# Designing a nanobody against ApaG

The target was the Co2+/Mg2+ efflux protein ApaG from a Marinimicrobia bacterium.

Target sequence: MKNNVIITVKSKYLADKSLPQKSYFLFSYKVNILNKRADSVRLISRYWNIIDGDGNNEDIYGPGVVGQQPWIKKNERFEYTSYCPLKTPIGKMGGAFQMTKDEIEFFDVPILHFELAANQELN

Starting nanobody, numbered sequentially along the chain: EVQLVESGGGLVEAGGSLRLSCVASGLTFSSYDMAWFRQVPGQEREFVSHIFWDGTTKYYADSVKGRFTISRDNAKNAMYLQMNELKPDDTAVYYCAAVPLGPFALDLPSSYDFWGQGTQVTVSS

Predicted starting complex, target first:
């Protein structure tokens, strides 16, 4: 990965907002984007691939994130939170952000799949 | 029956201010994320702002950031949009929207379950 844009994601199972008896498992995910390049970059679009515990896939594309296409300066961070519902207590998310330094040439910054896992109660 | 009713729209001169309200009934308001969208005839609905169920996290479209402020009062089942420094480009029908849990794509209309009928905002120069 030679882009020097570091993406970390922290996920959390939201037990209080989940309904396991109805196959509804809600997670939050907080994305932190750190620009370690010498120049500024702008986030243009997002792609997410979501895989549940049964192997079902969902692909989501959209402009920006949370209604924004931020410019991120050298050594600056951009952070946001959103949600991911799953039909299973385990799954994973991954994808890419499309970015640019000059609005002429565009590049993808990959986001390696990370696990979404609920704490299951044993009966 | 869930109902969302917007109010507070009207005619205002450029540079002016308006405050929109959305009053909800038929739902447990404090369990819902809320949003404002707007639409000009012949165009798709445009994301304006989103507020989490507990009021602590707020997002704004770039076009309104710094001029608009979203808020909610869970005791009154109401959400508000304070619109300052209004521009002719802000002219639209404004809709409130609700989803019982956070939408995966909070800036896309398809992520929301309930919608109001809209209130017209017209900004003259």
């Amino acid at each position: 990965m030679k882009n020097n844009v570091i993406i970390t994601v922290k996920s959390k199972y939201l037990a209080d907002k989940s309904l396991p008896q109805k196959s509804y498992f809600l997670f939050s995910y907080k994305v932190n984007i750190l620009n370690k390049r010498a120049d500024s970059v702008r986030l243009i679009s997002r792609y997410w691939n979501i895989i549940d515990g049964d192997g079902n896939n969902e692909d989501i594309y959209g402009p920006g994130v949370v209604g924004q296409q931020p410019w991120i300066k050298k050594n600056e961070r951009f952070e946001y939170t959103s949600y991911c519902p799953l039909k299973t207590p385990i799954g994973k998310m991954g994808g890419a952000f499309q970015m640019t330094k000059d609005e002429i040439e565009f590049f993808d910054v990959p986001i390696l799949h990370f696990e979404l896992a609920a704490n299951q109660e044993l009966n | 029956e869930v109902q969302l009713v917007e109010s507070g729209g009207g005619l205002v001169e450029a540079g002016g201010s308006l405050r929109l309200s959305c009053v909800a009934s038929g739902l447990t308001f404090s369990s819902y994320d809320m949003a404002w969208f707007r639409q000009v005839p012949g165009q798709e609905r445009e994301f304006v702002s989103h507020i989490f169920w507990d009021g602590t996290t707020k997002y704004y479209a770039d076009s309104v950031k710094g001029r608009f402020t979203i808020s909610r009062d869970n005791a009154k089942n109401a959400m508000y949009l304070q619109m300052n420094e209004l521009k002719p480009d802000d002219t639209a029908v404004y809709y409130c929207a609700a989803v019982p849990l956070g939408p995966f794509a909070l800036d896309l209309p398809s992520s929301y379950d309930f919608w109001g009928q809209g209130t017209q905002v017209t900004v003259s120069s």

Every structure and binding effect described here was predicted by computation, not measured.

## 1. Y59M/A105F/L108E

Y59M/A105F/L108E reduced predicted binding, and no reliable pose emerged. In the binder's CDR2, Tyr59 had rested against target Val66 and Tyr80 and hydrogen-bonded to the Thr81 backbone, a bond methionine is ill-suited to make. In CDR3, Ala105 and Leu108 had only grazed target Arg46. Their effects could not be separated.

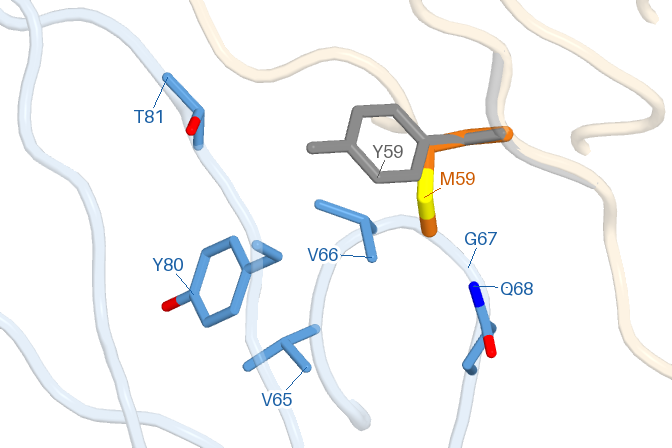
Y59M overlaid on the earlier pose near target Val66, Tyr80 and Thr81, with the old side chain gray, the new one orange and target residues blue. Each close-up shows one of several predicted models, with close polar atoms joined by dashes; only those that persist from model to model count as bonds in the text.

## 2. K58T/A105G

K58T/A105G was a better predicted binder and became the best design so far. Binder position 58 made no lasting contact before or after, and Gly105 brushed target Arg46 as alanine had. The contacts did not explain the gain.

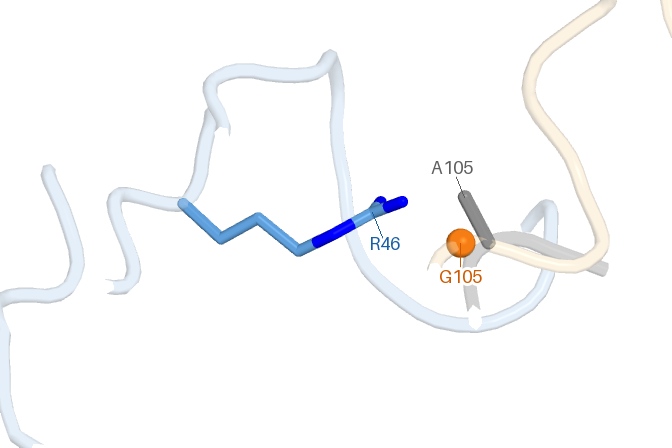
A105G beside target Arg46.

## 3. Y59S/F104I/L108E

With Y59S/F104I/L108E, predicted affinity fell sharply, leaving no dependable pose. Binder Phe104 had lain against target Ile50, Ile60, Cys84 and Pro85, a hydrophobic patch that isoleucine may fill less well. The variant also shortened Tyr59 and put a charge at position 108.

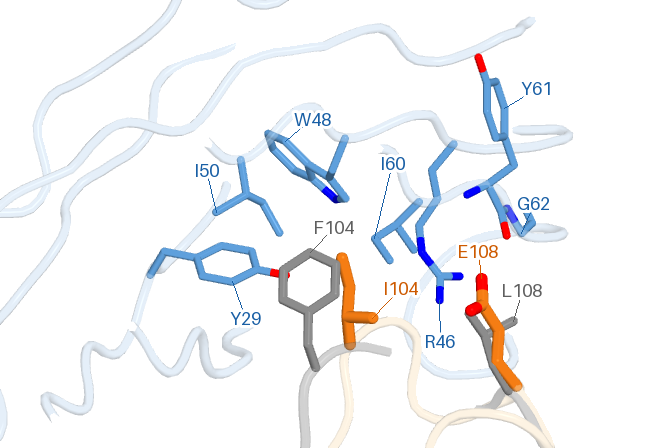
F104I/L108E overlaid on the earlier pose near target Arg46, Ile50 and Ile60.

## 4. F52W/G105W/D107Y

The calculation strongly disfavored F52W/G105W/D107Y and could not place it confidently. Binder Asp107 had formed a salt bridge with target Arg46 and hydrogen bonds to the Val66 and Gly67 backbone. Tyrosine lacks that charge, and the tryptophans may have caused crowding near target Tyr83 and Arg46.

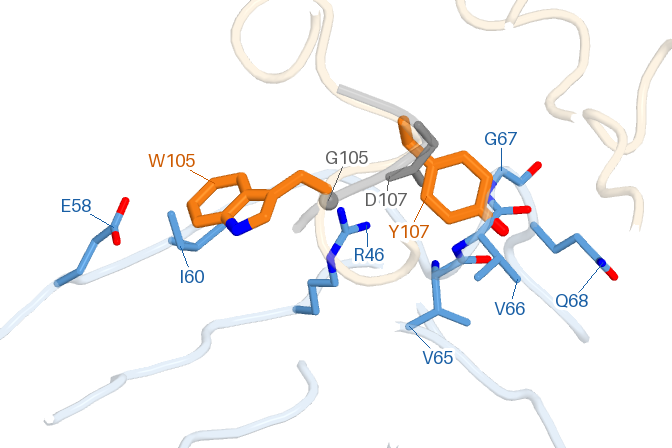
D107Y/G105W overlaid on the earlier pose near target Arg46, Val66 and Gly67.

## 5. L101F/P103F

L101F/P103F, both in CDR3, was expected to hurt binding. Binder Phe101 kept the backbone hydrogen bond to target Tyr24 but packed against Lys17 and Leu26 instead, while Phe103 only skimmed the surface. Binder Trp53 lost contact with target Tyr83, suggesting that the new rings fitted this pose awkwardly.

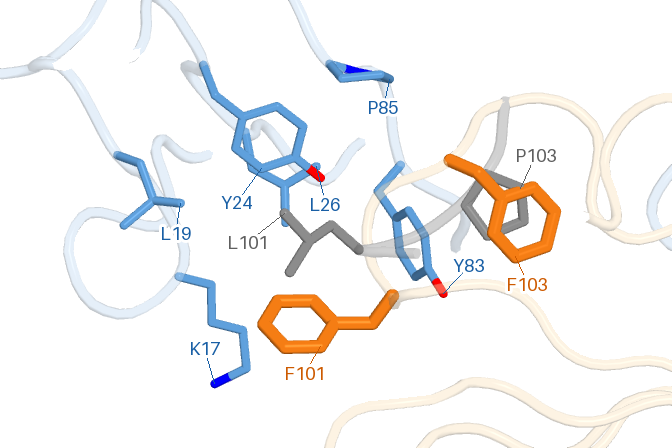
L101F/P103F near target Lys17, Tyr24, Leu26 and Tyr83.

## 6. Y59V/L101F/P103F

Y59V/L101F/P103F greatly improved predicted binding and became the best design so far. The pose shifted: binder Val59 met target Tyr83, giving up tyrosine's contacts with Val66 and Thr81, and Phe101 lay against target Tyr24. Binder Phe47, Phe52 and Trp53 gained contacts with target Val66, Leu26 and Leu19, respectively, although Trp53 left Lys17 and Tyr83.

Only Y59V distinguished this variant from the previous one, so valine made the difference in this background, perhaps by letting the binder settle differently.

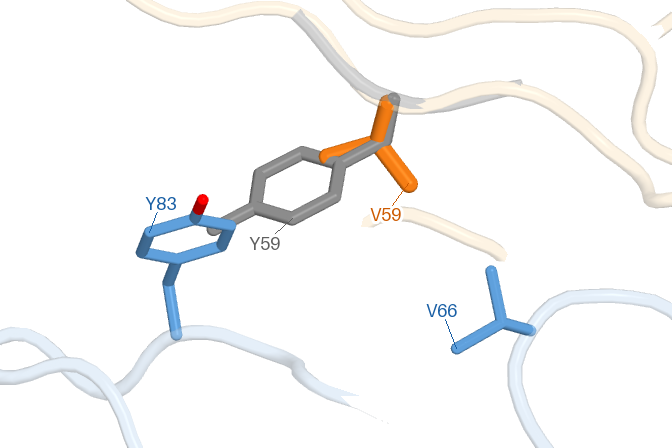
Y59V near target Val66 and Tyr83, with the old binder overlaid on the new pose.

## 7. F101L/D107E

Predicted affinity dropped steeply with F101L/D107E, and the pose became uncertain. Glutamate kept the charge of binder Asp107, but its extra length may have prevented it from engaging target Arg46 and the Val66–Gly67 backbone together. The variant also removed the ring facing target Tyr24.

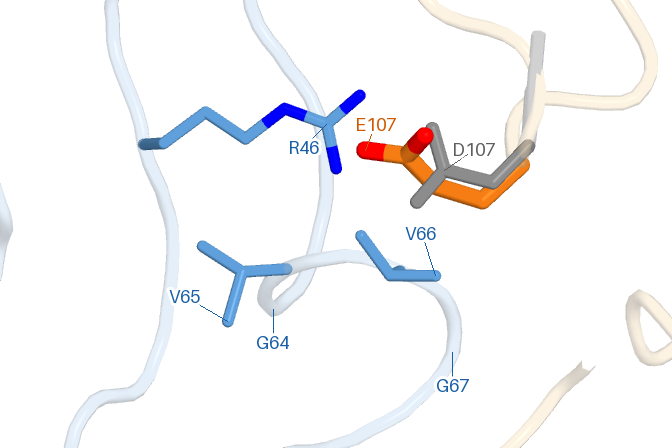
D107E overlaid on the earlier pose near target Arg46, Val66 and Gly67.

## 8. W53D/G102P/F104W

W53D/G102P/F104W was a much poorer predicted binder, without a credible pose. Binder Trp53 had packed against target Leu19 and Tyr24, which small, charged aspartate would do poorly. Proline may have constrained CDR3, and tryptophan may have overfilled the site where Phe104 touched target Tyr29, Trp48, Ile50 and their neighbors.

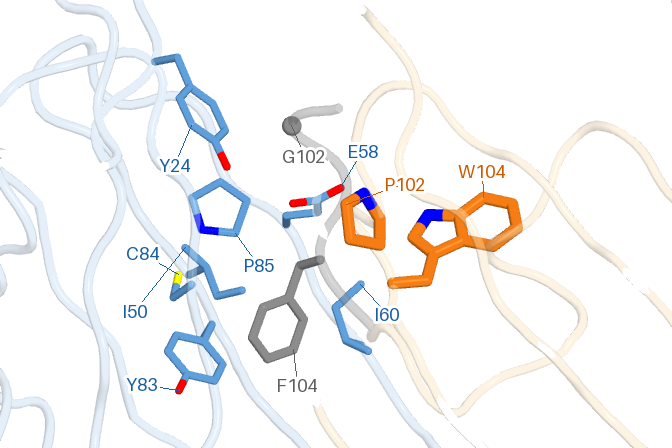
F104W/G102P overlaid on the earlier pose near target Tyr24, Ile50, Ile60 and Pro85.

## 9. V59Y/F104Y/D107K

V59Y/F104Y/D107K greatly reduced predicted binding, and its placement was unresolved. Binder Lys107 would bring a positive charge toward target Arg46, Tyr104 would add a hydroxyl to a largely hydrophobic site, and Tyr59 restored the bulk that valine had removed. Any of these could have contributed.

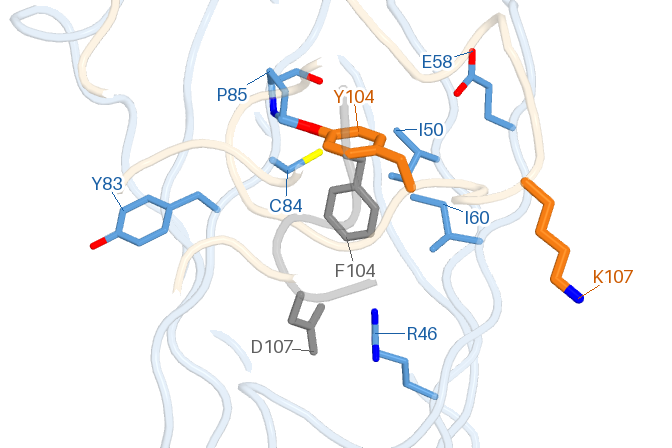
F104Y/D107K near target Arg46, Ile50, Ile60 and Cys84.

## 10. F52L/L108V

F52L/L108V was expected to hurt considerably and yielded no trustworthy pose. Binder Phe52 had touched target Leu26 and Tyr83, and binder Leu108 had touched target Arg46 and Gly62. Both replacements were hydrophobic but smaller, so they may have fallen short of these partners.

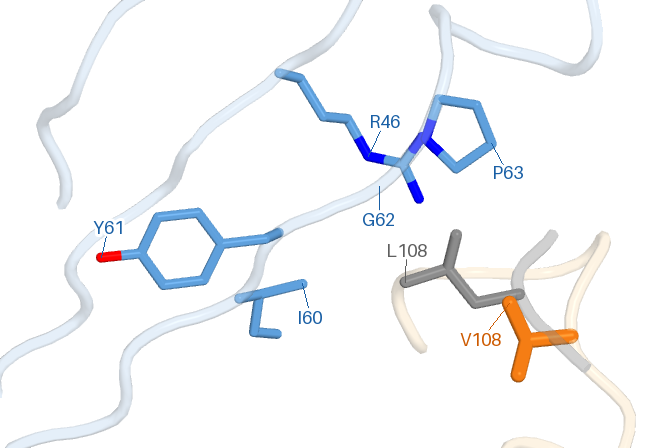
L108V near target Arg46, Ile60 and Gly62.

## 11. T58K/F101L/G105A

Predicted affinity decreased with T58K/F101L/G105A, three returns to starting residues. Binder Leu101 still packed against target Tyr24, while positions 58 and 105 stayed peripheral. Hydrogen bonds to target Lys17 and Lys22 appeared, but binder Trp53 lost its bond to target Tyr24, and binder Phe104 lost target Tyr29 and Tyr83. The cost may therefore have been indirect.

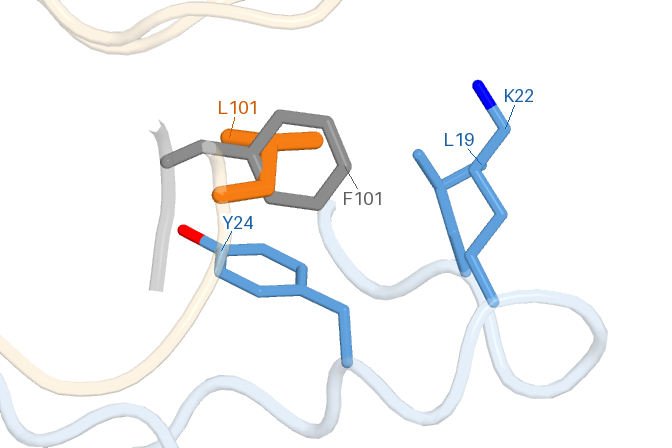
F101L near target Leu19, Lys22 and Tyr24.

## 12. V99A

The calculation favored V99A, making it the best design so far. Neither side chain at this CDR3 position contacted the target steadily. Binder Leu106 gained target Tyr83 while binder Phe104 lost target Pro85, so the smaller residue may have subtly reshaped the loop.

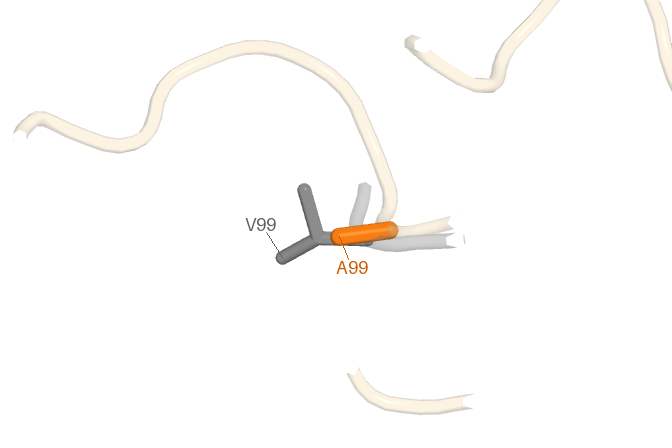
V99A, with no target residue close enough to be drawn.

## 13. G102D/G105N/D107E

G102D/G105N/D107E lowered predicted affinity greatly, with no convincing pose. The two binder glycines had scarcely touched the target but may have allowed CDR3 to bend as needed. Glutamate again lengthened the side chain facing target Arg46, and again other mutations obscured its role.

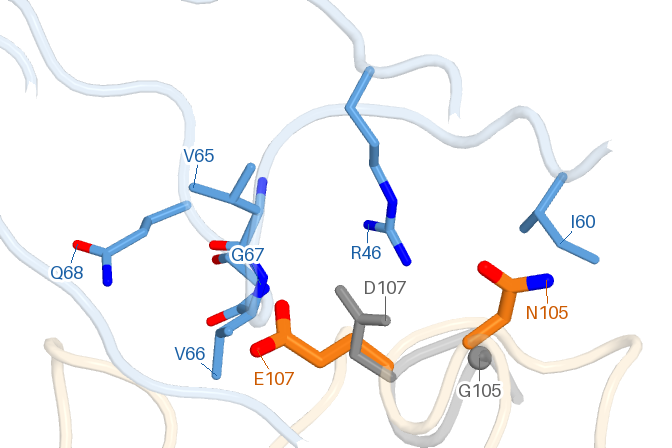
D107E/G105N overlaid on the earlier pose near target Arg46, Val66 and Gly67.

## 14. V59Y/F101L

V59Y/F101L was a far poorer predicted binder. Binder Tyr59 returned to target Val66, Tyr80 and Thr81, while Leu101 made only a backbone hydrogen bond to target Tyr24. Binder Trp53 traded target Leu19 and its bond to Tyr24 for Lys17. The interface resembled the starting one, consistent with position 59 steering the pose.

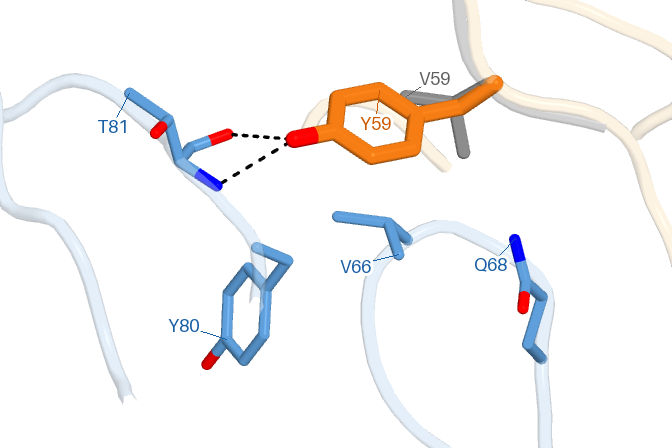
V59Y near target Val66, Tyr80 and Thr81, with the old binder overlaid on the new pose.

## 15. W53P

W53P alone sharply reduced predicted binding. Proline hardly reached target Tyr24, losing tryptophan's hydrogen bond there and its packing against Leu19 and Tyr24. Binder Phe104 also left target Tyr29, Trp48 and Met93, suggesting that Trp53 helped seat the wider interface. A new salt bridge from binder Asp54 to target Lys17 did not compensate.

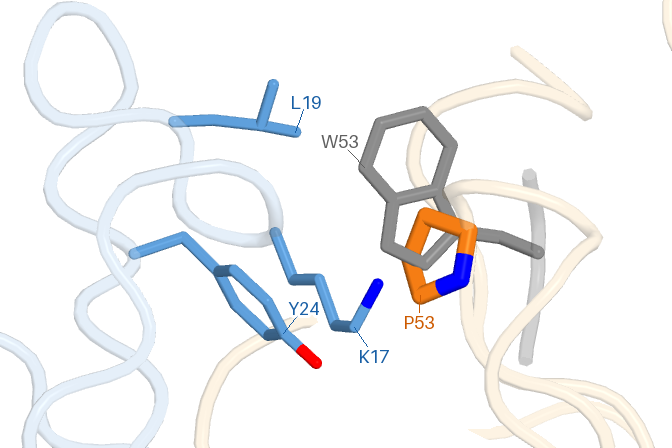
W53P near target Lys17, Leu19 and Tyr24.

## 16. T57S/F101L/L108G

T57S/F101L/L108G was strongly disfavored by the calculation, and no firm pose was found. Binder Thr57 had hydrogen-bonded to target Lys17 and touched Tyr83, Phe101 had covered target Leu19 and Tyr24, and Leu108 had leaned on target Arg46. Each mutation trimmed a contacting side chain, probably thinning the interface.

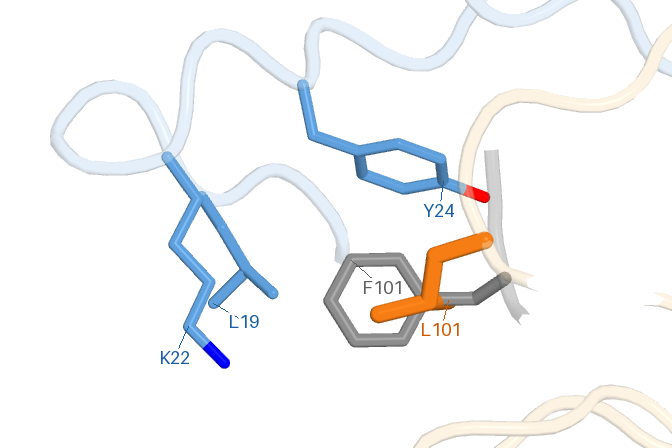
F101L near target Leu19, Lys22 and Tyr24.

## What this target wants from a binder

The best design overall was variant 12, carrying K58T/Y59V/V99A/L101F/P103F/A105G. It was a far better predicted binder than the start, with a confidently modelled interface.

Final sequence: EVQLVESGGGLVEAGGSLRLSCVASGLTFSSYDMAWFRQVPGQEREFVSHIFWDGTTTVYADSVKGRFTISRDNAKNAMYLQMNELKPDDTAVYYCAAAPFGFFGLDLPSSYDFWGQGTQVTVSS

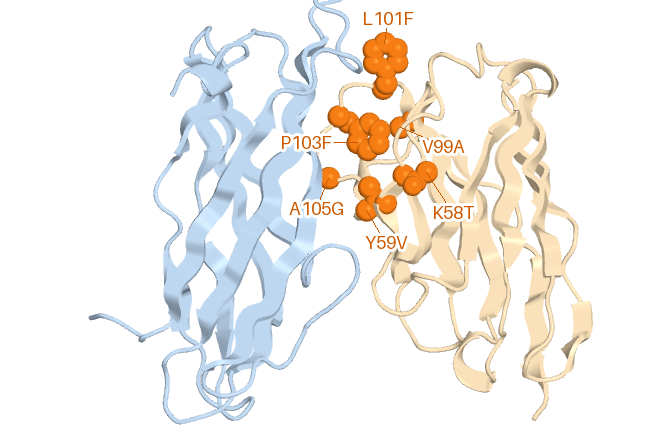
The final complex, with the target pale blue, the binder pale orange and side chains that differ from the start as orange spheres.

The predictions favored binder Phe104 in the hydrophobic site formed by target Tyr29, Trp48, Ile50, Ile60, Cys84 and Met93, and short, acidic Asp107 between target Arg46 and the Val66–Gly67 backbone. Both positions were only mutated alongside others, so their importance is inferred.

Aromatic Trp53 and Phe101 suited target Leu19 and Tyr24. Hydrophobic Phe52, Val59 and Leu106 gathered around target Tyr83, while Thr56 and Thr57 offered hydrogen bonds to target Lys17. Single-mutation comparisons supported tryptophan over proline at binder position 53, alanine over valine at 99, and valine over tyrosine at 59 when Phe101 and Phe103 were present.

The calculations disfavored variants that resized Phe104, lengthened Asp107 or changed its charge, replaced the glycines at 102 and 105, or shrank Phe52, Trp53, Phe101 or Leu108.